# Designing a minibinder for an ArcR family transcription regulator

The target is an ArcR family transcription regulator from *Natrialba taiwanensis*, possibly a single domain of it.

Target sequence: MKSVQRAFDVIDALWKLDGAGPTELARTIDIPRSTAHVYLQTLASTEYVVGADGTYELSHSFLSMGSRLKYRNQLYQVSHRSLRVLTDETDEIVTLVIEEAGEAVFLHNETVQRRYRVA

Starting binder: DPEEIAESLGGGLLLVAGPPDGSPRTARLVADTIQREVSRRPSLRDVRVLAVRLDEAVAFVRAVARARERAR

Predicted complex (target, then binder):
């Protein structure tokens, strides 16, 4: 179904652009501006996209969903205590990456307490 | 190395990725520790835990996936 695929192209674009309006979105994914606006309005009727003053961005609902996926993941559950202890002792940043359907998924980034870093 | 990993990979793959500019020592220590914990659990015993550099992680996963496709 093409419309479903396009909706996820919009979501991906909003993530990469750190928010966008219809004009910038339309240019980025090569669709008519009126079409981009319809997708944004439709997505903004859900809890996954929020709009204000002509700009649309991804909701923090994605963060809540992602956190649940991480904390329920058996590999995370097995590893998190050792990961924390060992990285604290060495003052090194470590990232957990899993393979899923041939793609790399960045599951968790462990860093020193005073400093935060995203890979 | 990805071809050898792909041939022995029975379960899943977990990469412990260290910073590109850092020592590999911490990532290797973490990976070895996690591998032992993973191997003790029946549902995870076939998972391979490996240390890599963060800037190599995506390419490594893709290489393993491609090698698994070829071995099929």

Every structure and every effect on binding described here comes from computation, not experiment.

## Round 1

P19W + I34S + E37K alters the starting binder, our first incumbent. Its loop residue Pro19 grazes the target's Glu92 and Ile93, while in helix 2, Ile34 rests on target Ser79 and Glu37 brushes Val78. Does this loosen the binder's hold?

Yes, the predicted hold is greatly reduced. No reliable bound arrangement emerges, so the cause is unclear, though serine gives up a hydrophobic side chain at the interface.

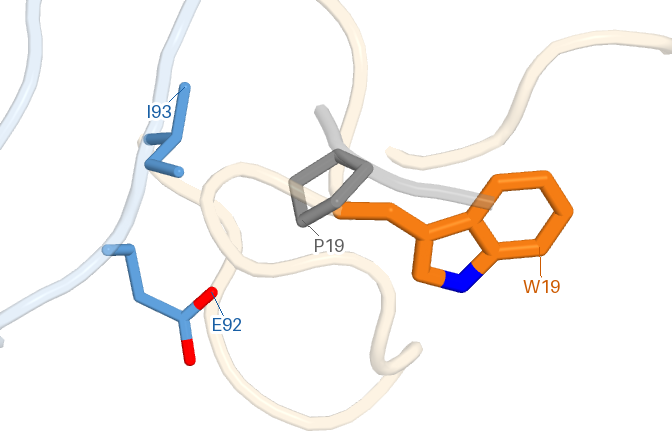
P19W, overlaid on the earlier design's pose, near Glu92 and Ile93, with the old side chain gray, the new one orange and target residues blue. The close-ups each come from a single predicted structure, whose polar contacts are dashed; the description keeps to bonds found in a majority of the models.

## Round 2

E37P + V61Y replaces Glu37 again, along with Val61, which lies in helix 3 against the target's Glu99, Glu103 and Ala104. Would this variant bind more weakly than the incumbent, or more strongly?

Far more weakly, the model predicts, and it cannot place the binder with confidence. Proline may disrupt helix 2, or tyrosine may be too large for its site.

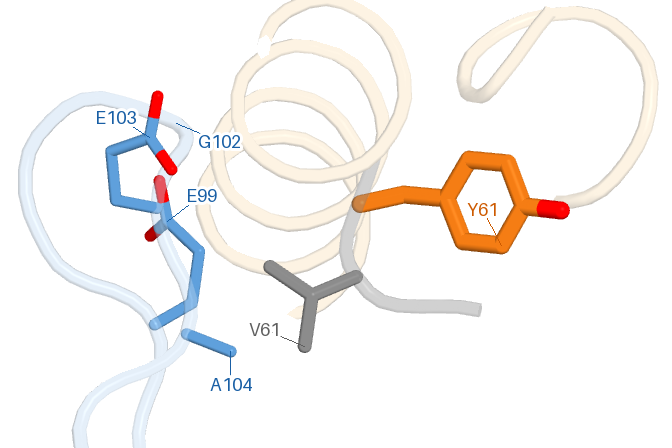
V61Y, overlaid on the earlier design's pose, with target Glu99, Gly102, Glu103 and Ala104.

## Round 3

Thr33 in helix 2 leans on the target's Leu86, and Arg62 in helix 3 forms a salt bridge with target Glu103. What's the verdict on T33G + R62P?

Unfavourable, with weaker predicted binding. Gly33 only skims target Ser82, and Pro62 only skims Gly102. The salt bridge is gone, as is binder Thr26's hydrogen bond to target Thr90. Both new residues also tend to destabilise helices, which may add to the loss.

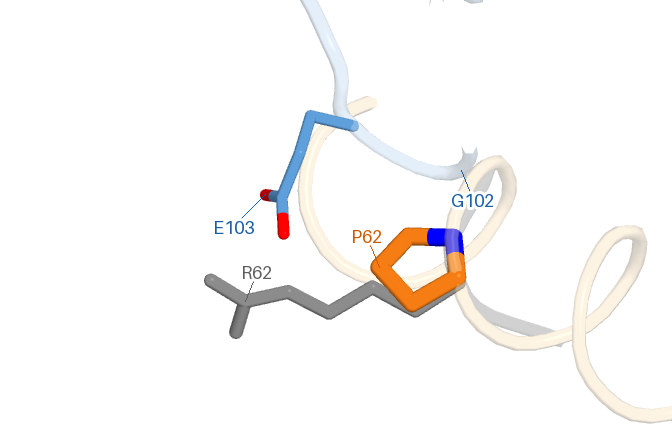
R62P beside target Gly102 and Glu103.

## Round 4

L15V + G18Y + S23R changes strand 1 and the following loop. Leu15 hydrogen-bonds backbone to backbone with the target's Val97, while Gly18 and Ser23 lightly touch target Ile93 and Glu92, respectively. Is this variant worse at binding than the incumbent?

No, they are predicted to be comparable, and the incumbent stays. Val15 keeps the backbone bond and nestles against Val97, Tyr18 remains marginal, and Arg23 gains a salt bridge to Glu92. Losses elsewhere, including binder Leu13's contact with target Glu99, may offset these gains.

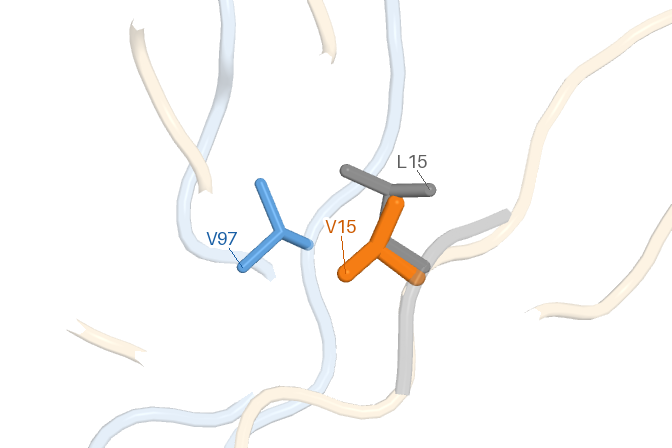
L15V beside target Val97.

## Round 5

In helix 2, Val30 meets the target's Leu86 and Ile34 meets its Ser79. How would you rate V30I + I34L?

Beneficial, by prediction, and this becomes the incumbent. Both residues keep their partners. Binder Val38 now reaches target Leu75 and the backbone of Ser23 bonds to Glu92, although Thr26 loses its hydrogen bond and Leu29 leaves target Leu86. The pair may seat helix 2 more snugly on this largely hydrophobic surface.

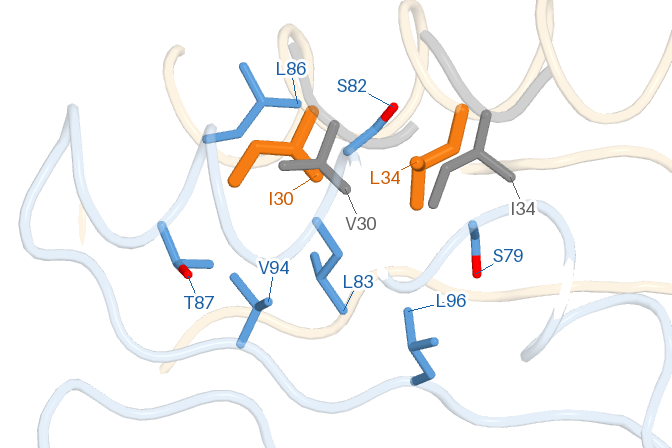
V30I + I34L among target Ser79, Ser82, Leu83, Leu86, Thr87, Val94 and Leu96.

## Round 6

L9V + V38A shortens Leu9, a loop residue with no stable target contact, and Val38, the helix 2 partner of the target's Leu75. Does it weaken the hold?

Yes, the modelled hold is reduced. Neither new residue engages the target. Alanine is probably too short to cover Leu75, though this round alone cannot clear L9V.

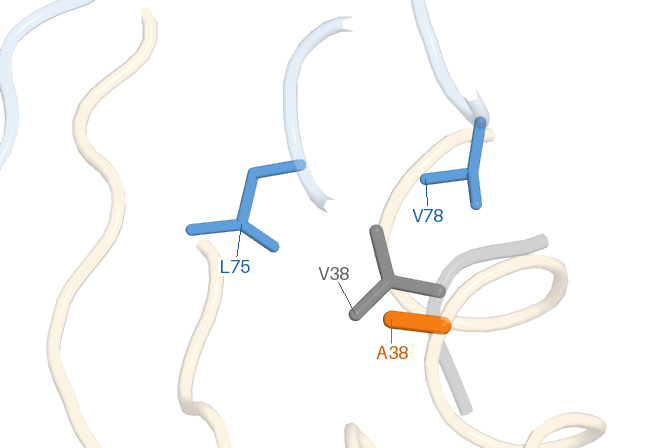
V38A near target Leu75 and Val78.

## Round 7

Leu13 in strand 1 lies against the target's Glu99, Val38 against its Leu75, and the loop residue Arg41 against its Val78. Would L13F + V38P + R41T bind more weakly or more strongly?

Much more weakly, in the prediction, with no trustworthy docked structure. Proline within helix 2 is a plausible culprit, but all three substitutions disturb contact positions.

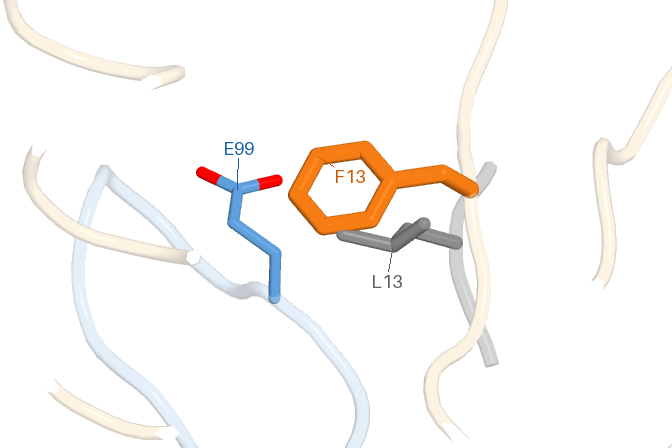
L13F near target Glu99.

## Round 8

T26H + L34Y enlarges two helix 2 residues: Thr26, against the target's Thr90 and Glu92, and Leu34, against its Ser79. What's the verdict?

Very unfavourable, with far weaker predicted binding. His26 keeps the same partners. Tyr34 hydrogen-bonds to the backbone of Ser79 and also reaches target Ser82, Leu83 and Leu96, while binder Leu14 loses target Leu75. The added bulk may wedge the surfaces apart; extra contacts need not mean a better fit.

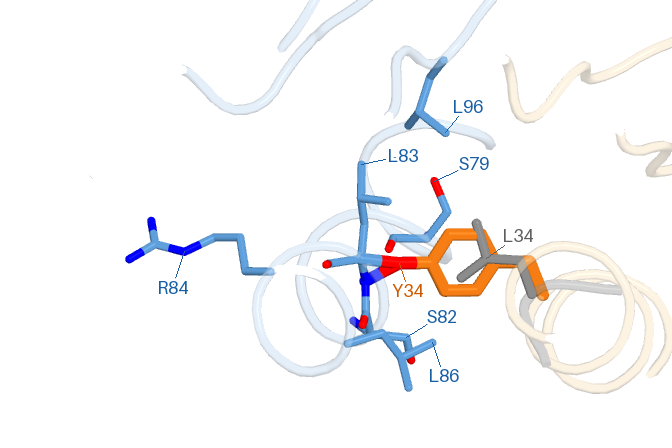
L34Y among target Ser79, Ser82, Leu83, Arg84, Leu86 and Leu96.

## Round 9

Ala17 in strand 1 pairs with the target's Thr95. The loop residue Leu44 covers target Gln74, Leu75 and Val78, and Val61 meets Glu99, Glu103 and Ala104. Is A17M + L44Y + V61F worse than the incumbent?

Yes, it is predicted to be far worse, and its placement is uncertain. Each substitution adds bulk at an occupied site, so crowding is a reasonable guess.

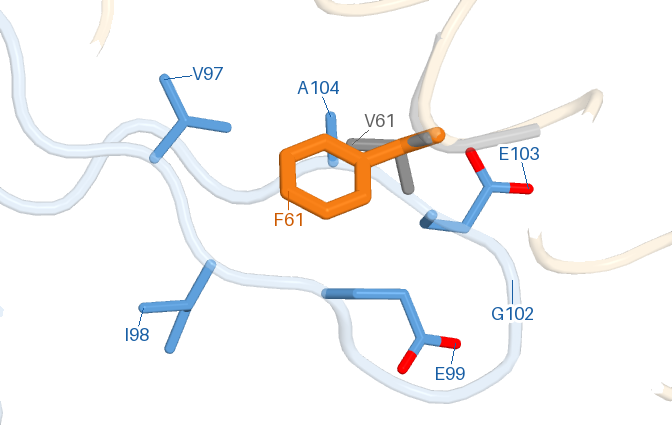
V61F with target Val97, Ile98, Glu99, Gly102, Glu103 and Ala104.

## Round 10

Gly18 grazes the target's Ile93, Thr26 sits against its Thr90 and Glu92, and Arg53 in strand 2 has no lasting target contact. How does G18L + T26A + R53P rate?

Beneficial, according to the model, and all three pass into the new incumbent. Leu18 settles against target Glu92 and Val94, Ala26 keeps threonine's partners, and Pro53 stays off the target. Binder Pro19 gains target Ile93, while Val16 loses Val94. Leucine's added hydrophobic surface and alanine's preference for helices could both help, but neither is tested alone.

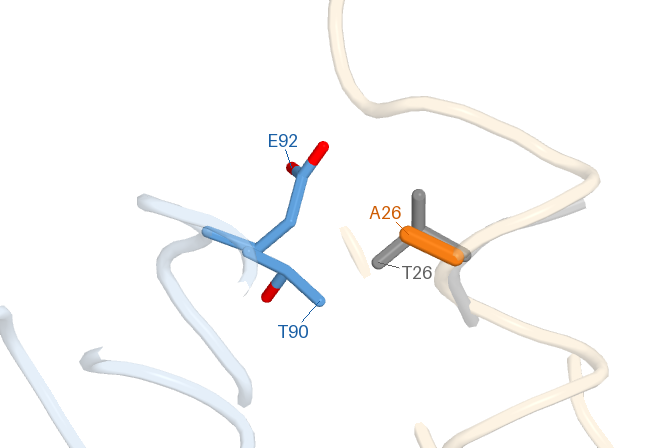
T26A beside target Thr90 and Glu92.

## Round 11

L15F + S23A + L44V alters Leu15, paired with the target's Val97; Ser23, whose backbone bonds to its Glu92; and Leu44, spanning its Gln74, Leu75 and Val78. Is the hold reduced?

Yes, sharply, the model predicts. Phe15 and Ala23 preserve the old contacts, but Val44 reaches only Leu75. That lost coverage may matter, as may an aromatic ring at position 15.

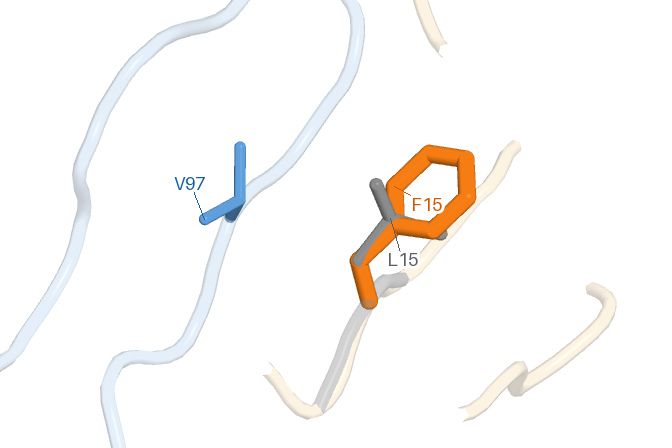
L15F beside target Val97.

## Round 12

V38A + V58T changes the binder's contact with target Leu75 and also Val58, which sits in helix 3 against target Ala104 and Phe106. Would binding be weaker or stronger?

Weaker, by computation. Ala38 again loses Leu75, and the more polar Thr58 hardly meets its partners. Binder Leu18 also leaves target Glu92 and Val94. The echo of round 6 casts suspicion on V38A.

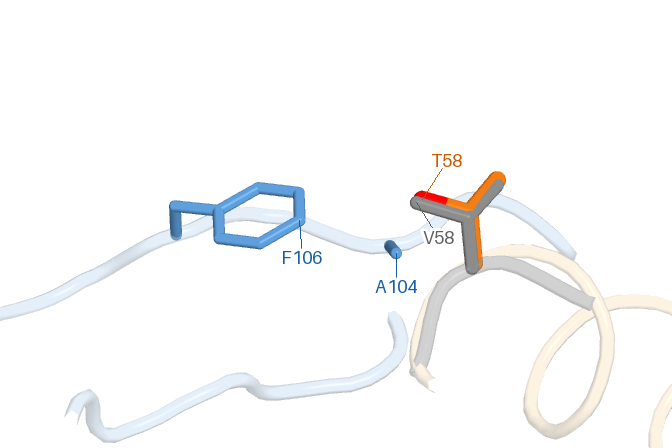
V58T near target Ala104 and Phe106.

## Round 13

D1S + V58T pairs the same change opposite the target's Ala104 and Phe106 with one at Asp1, the binder's free N-terminus. What's the verdict?

Neutral: predicted binding is about unchanged, and the incumbent remains. Ser1 stays clear of the target, and Thr58 makes only faint contact. Threonine, similar in shape to valine, seems tolerated, pointing to V38A as the main problem in round 12.

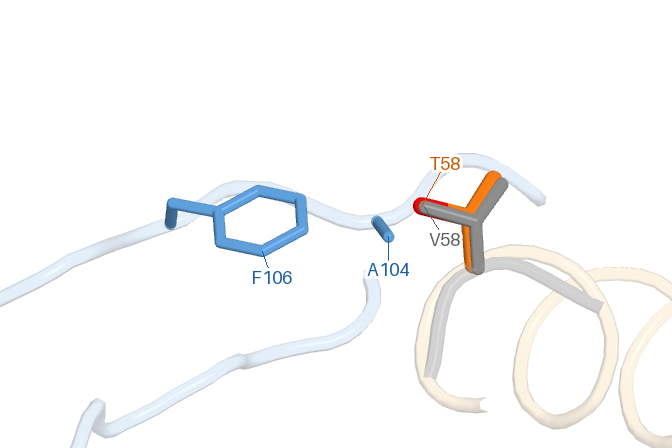
V58T alongside target Ala104 and Phe106.

## Round 14

L9V + A27G + A71R changes residues in a loop, helix 2 and helix 3, none in steady contact with the target. Is this variant worse than the incumbent?

No, their modelled binding is comparable, so nothing is carried forward. The replacements also stay off the target. L9V appears harmless, which further implicates V38A in round 6.

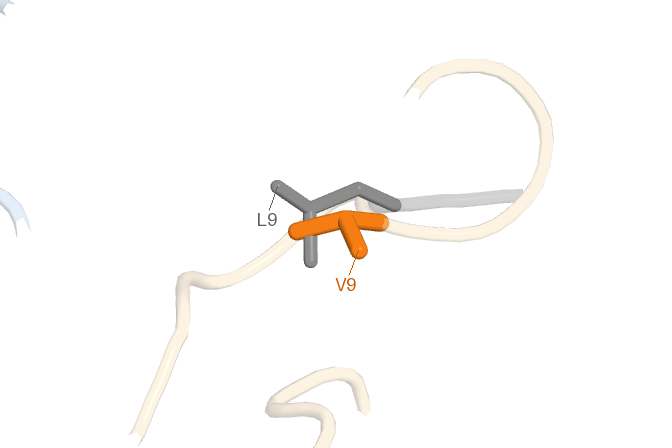
L9V, with no target residue close enough to draw.

## Round 15

Glu37 brushes the target's Val78 and Ser82, and Val58 rests on its Ala104 and Phe106. How would you rate E37D + V58T?

Neutral, the model suggests, and the incumbent stands. Asp37 hydrogen-bonds to Ser82, while Thr58 again makes slight contact. An exposed hydrogen bond may add little because water competes for both partners.

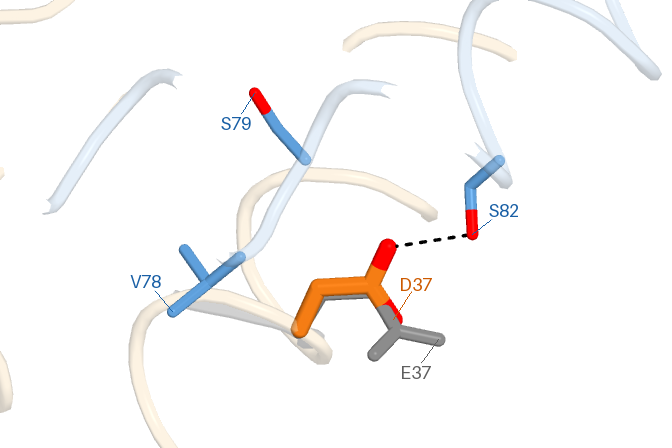
E37D near target Val78, Ser79 and Ser82.

## Round 16

R25E + V38A reverses the charge of Arg25, a helix 2 residue that does not engage the target, and trims Val38 opposite target Leu75. Does the hold weaken?

Yes, it is computed to be weaker. Neither replacement holds a target contact, and binder Pro19 loses target Ile93. With three different companions, V38A has now coincided with a decline, so covering Leu75 probably matters.

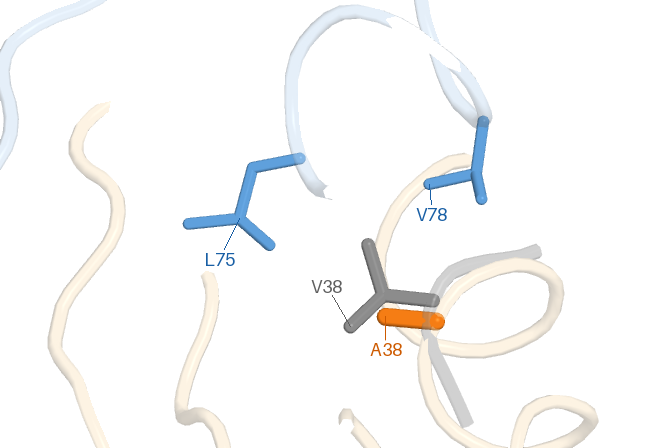
V38A opposite target Leu75 and Val78.

## Round 17

Leu15 pairs with the target's Val97, Leu44 covers its Gln74, Leu75 and Val78, and Arg68 in helix 3 skims its Glu99. Would L15F + L44W + R68N bind more weakly or more strongly?

Far more weakly, the model predicts. Phe15 and Trp44 keep their partners, but Asn68 loses touch, binder Ser43 loses its hydrogen bond to Gln74, and Val61 leaves target Glu103. Tryptophan may distort the loop, although L15F, shared with round 11, could also be responsible.

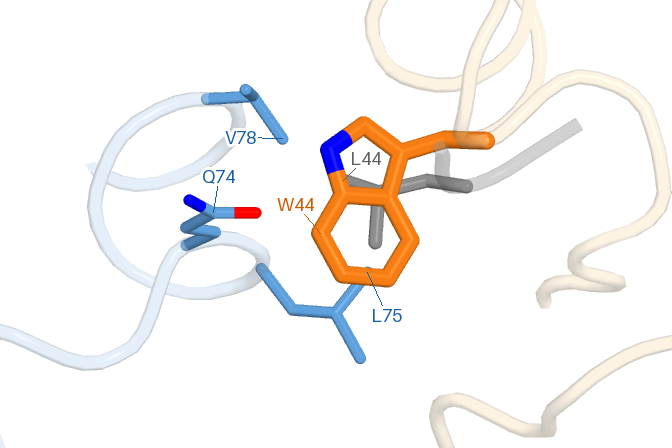
L44W beside target Gln74, Leu75 and Val78.

## The best design and what the target wants

The best design comes from round 10. It carries G18L + T26A + V30I + I34L + R53P and is predicted to bind better than the start, with a confidently modelled interface.

Final binder: DPEEIAESLGGGLLLVALPPDGSPRAARLIADTLQREVSRRPSLRDVRVLAVPLDEAVAFVRAVARARERAR

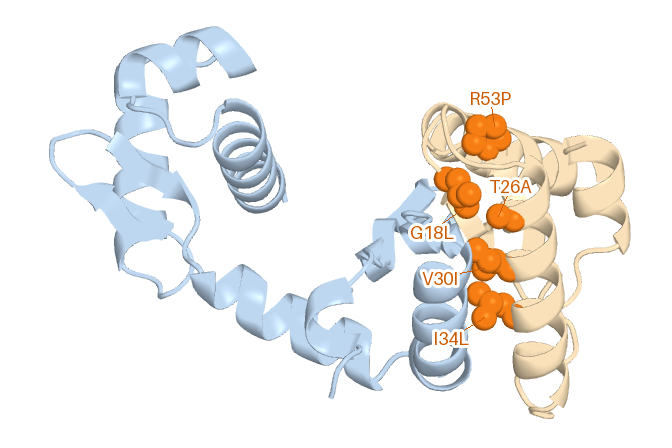
The final complex, with the target pale blue, the binder pale orange and side chains that differ from the start as orange spheres.

The predictions favour a binder strand whose Leu15 and Ala17 pair through the backbone with the target's Val97 and Thr95, followed by Leu18 against target Val94 and Glu92.

Along the target's helical face, they favour medium-sized aliphatic side chains: binder Ile30 on Leu86, Leu34 on Ser79, Val38 on Leu75, and Leu44 across Gln74, Leu75 and Val78. The case for keeping Val38 is the best supported. A small residue suffices at binder position 26.

In helix 3, the favoured design keeps a compact Val61 and Arg62's salt bridge to target Glu103, while position 58 accepts valine or threonine. Added polar contacts from binder positions 23 and 37 bring no evident predicted gain.

The predictions argue against alanine at binder position 38, proline at helical positions 37, 38 and 62, and aromatic rings at 15, 34, 44 and 61. These substitutions always came with others, so the warnings are inferences.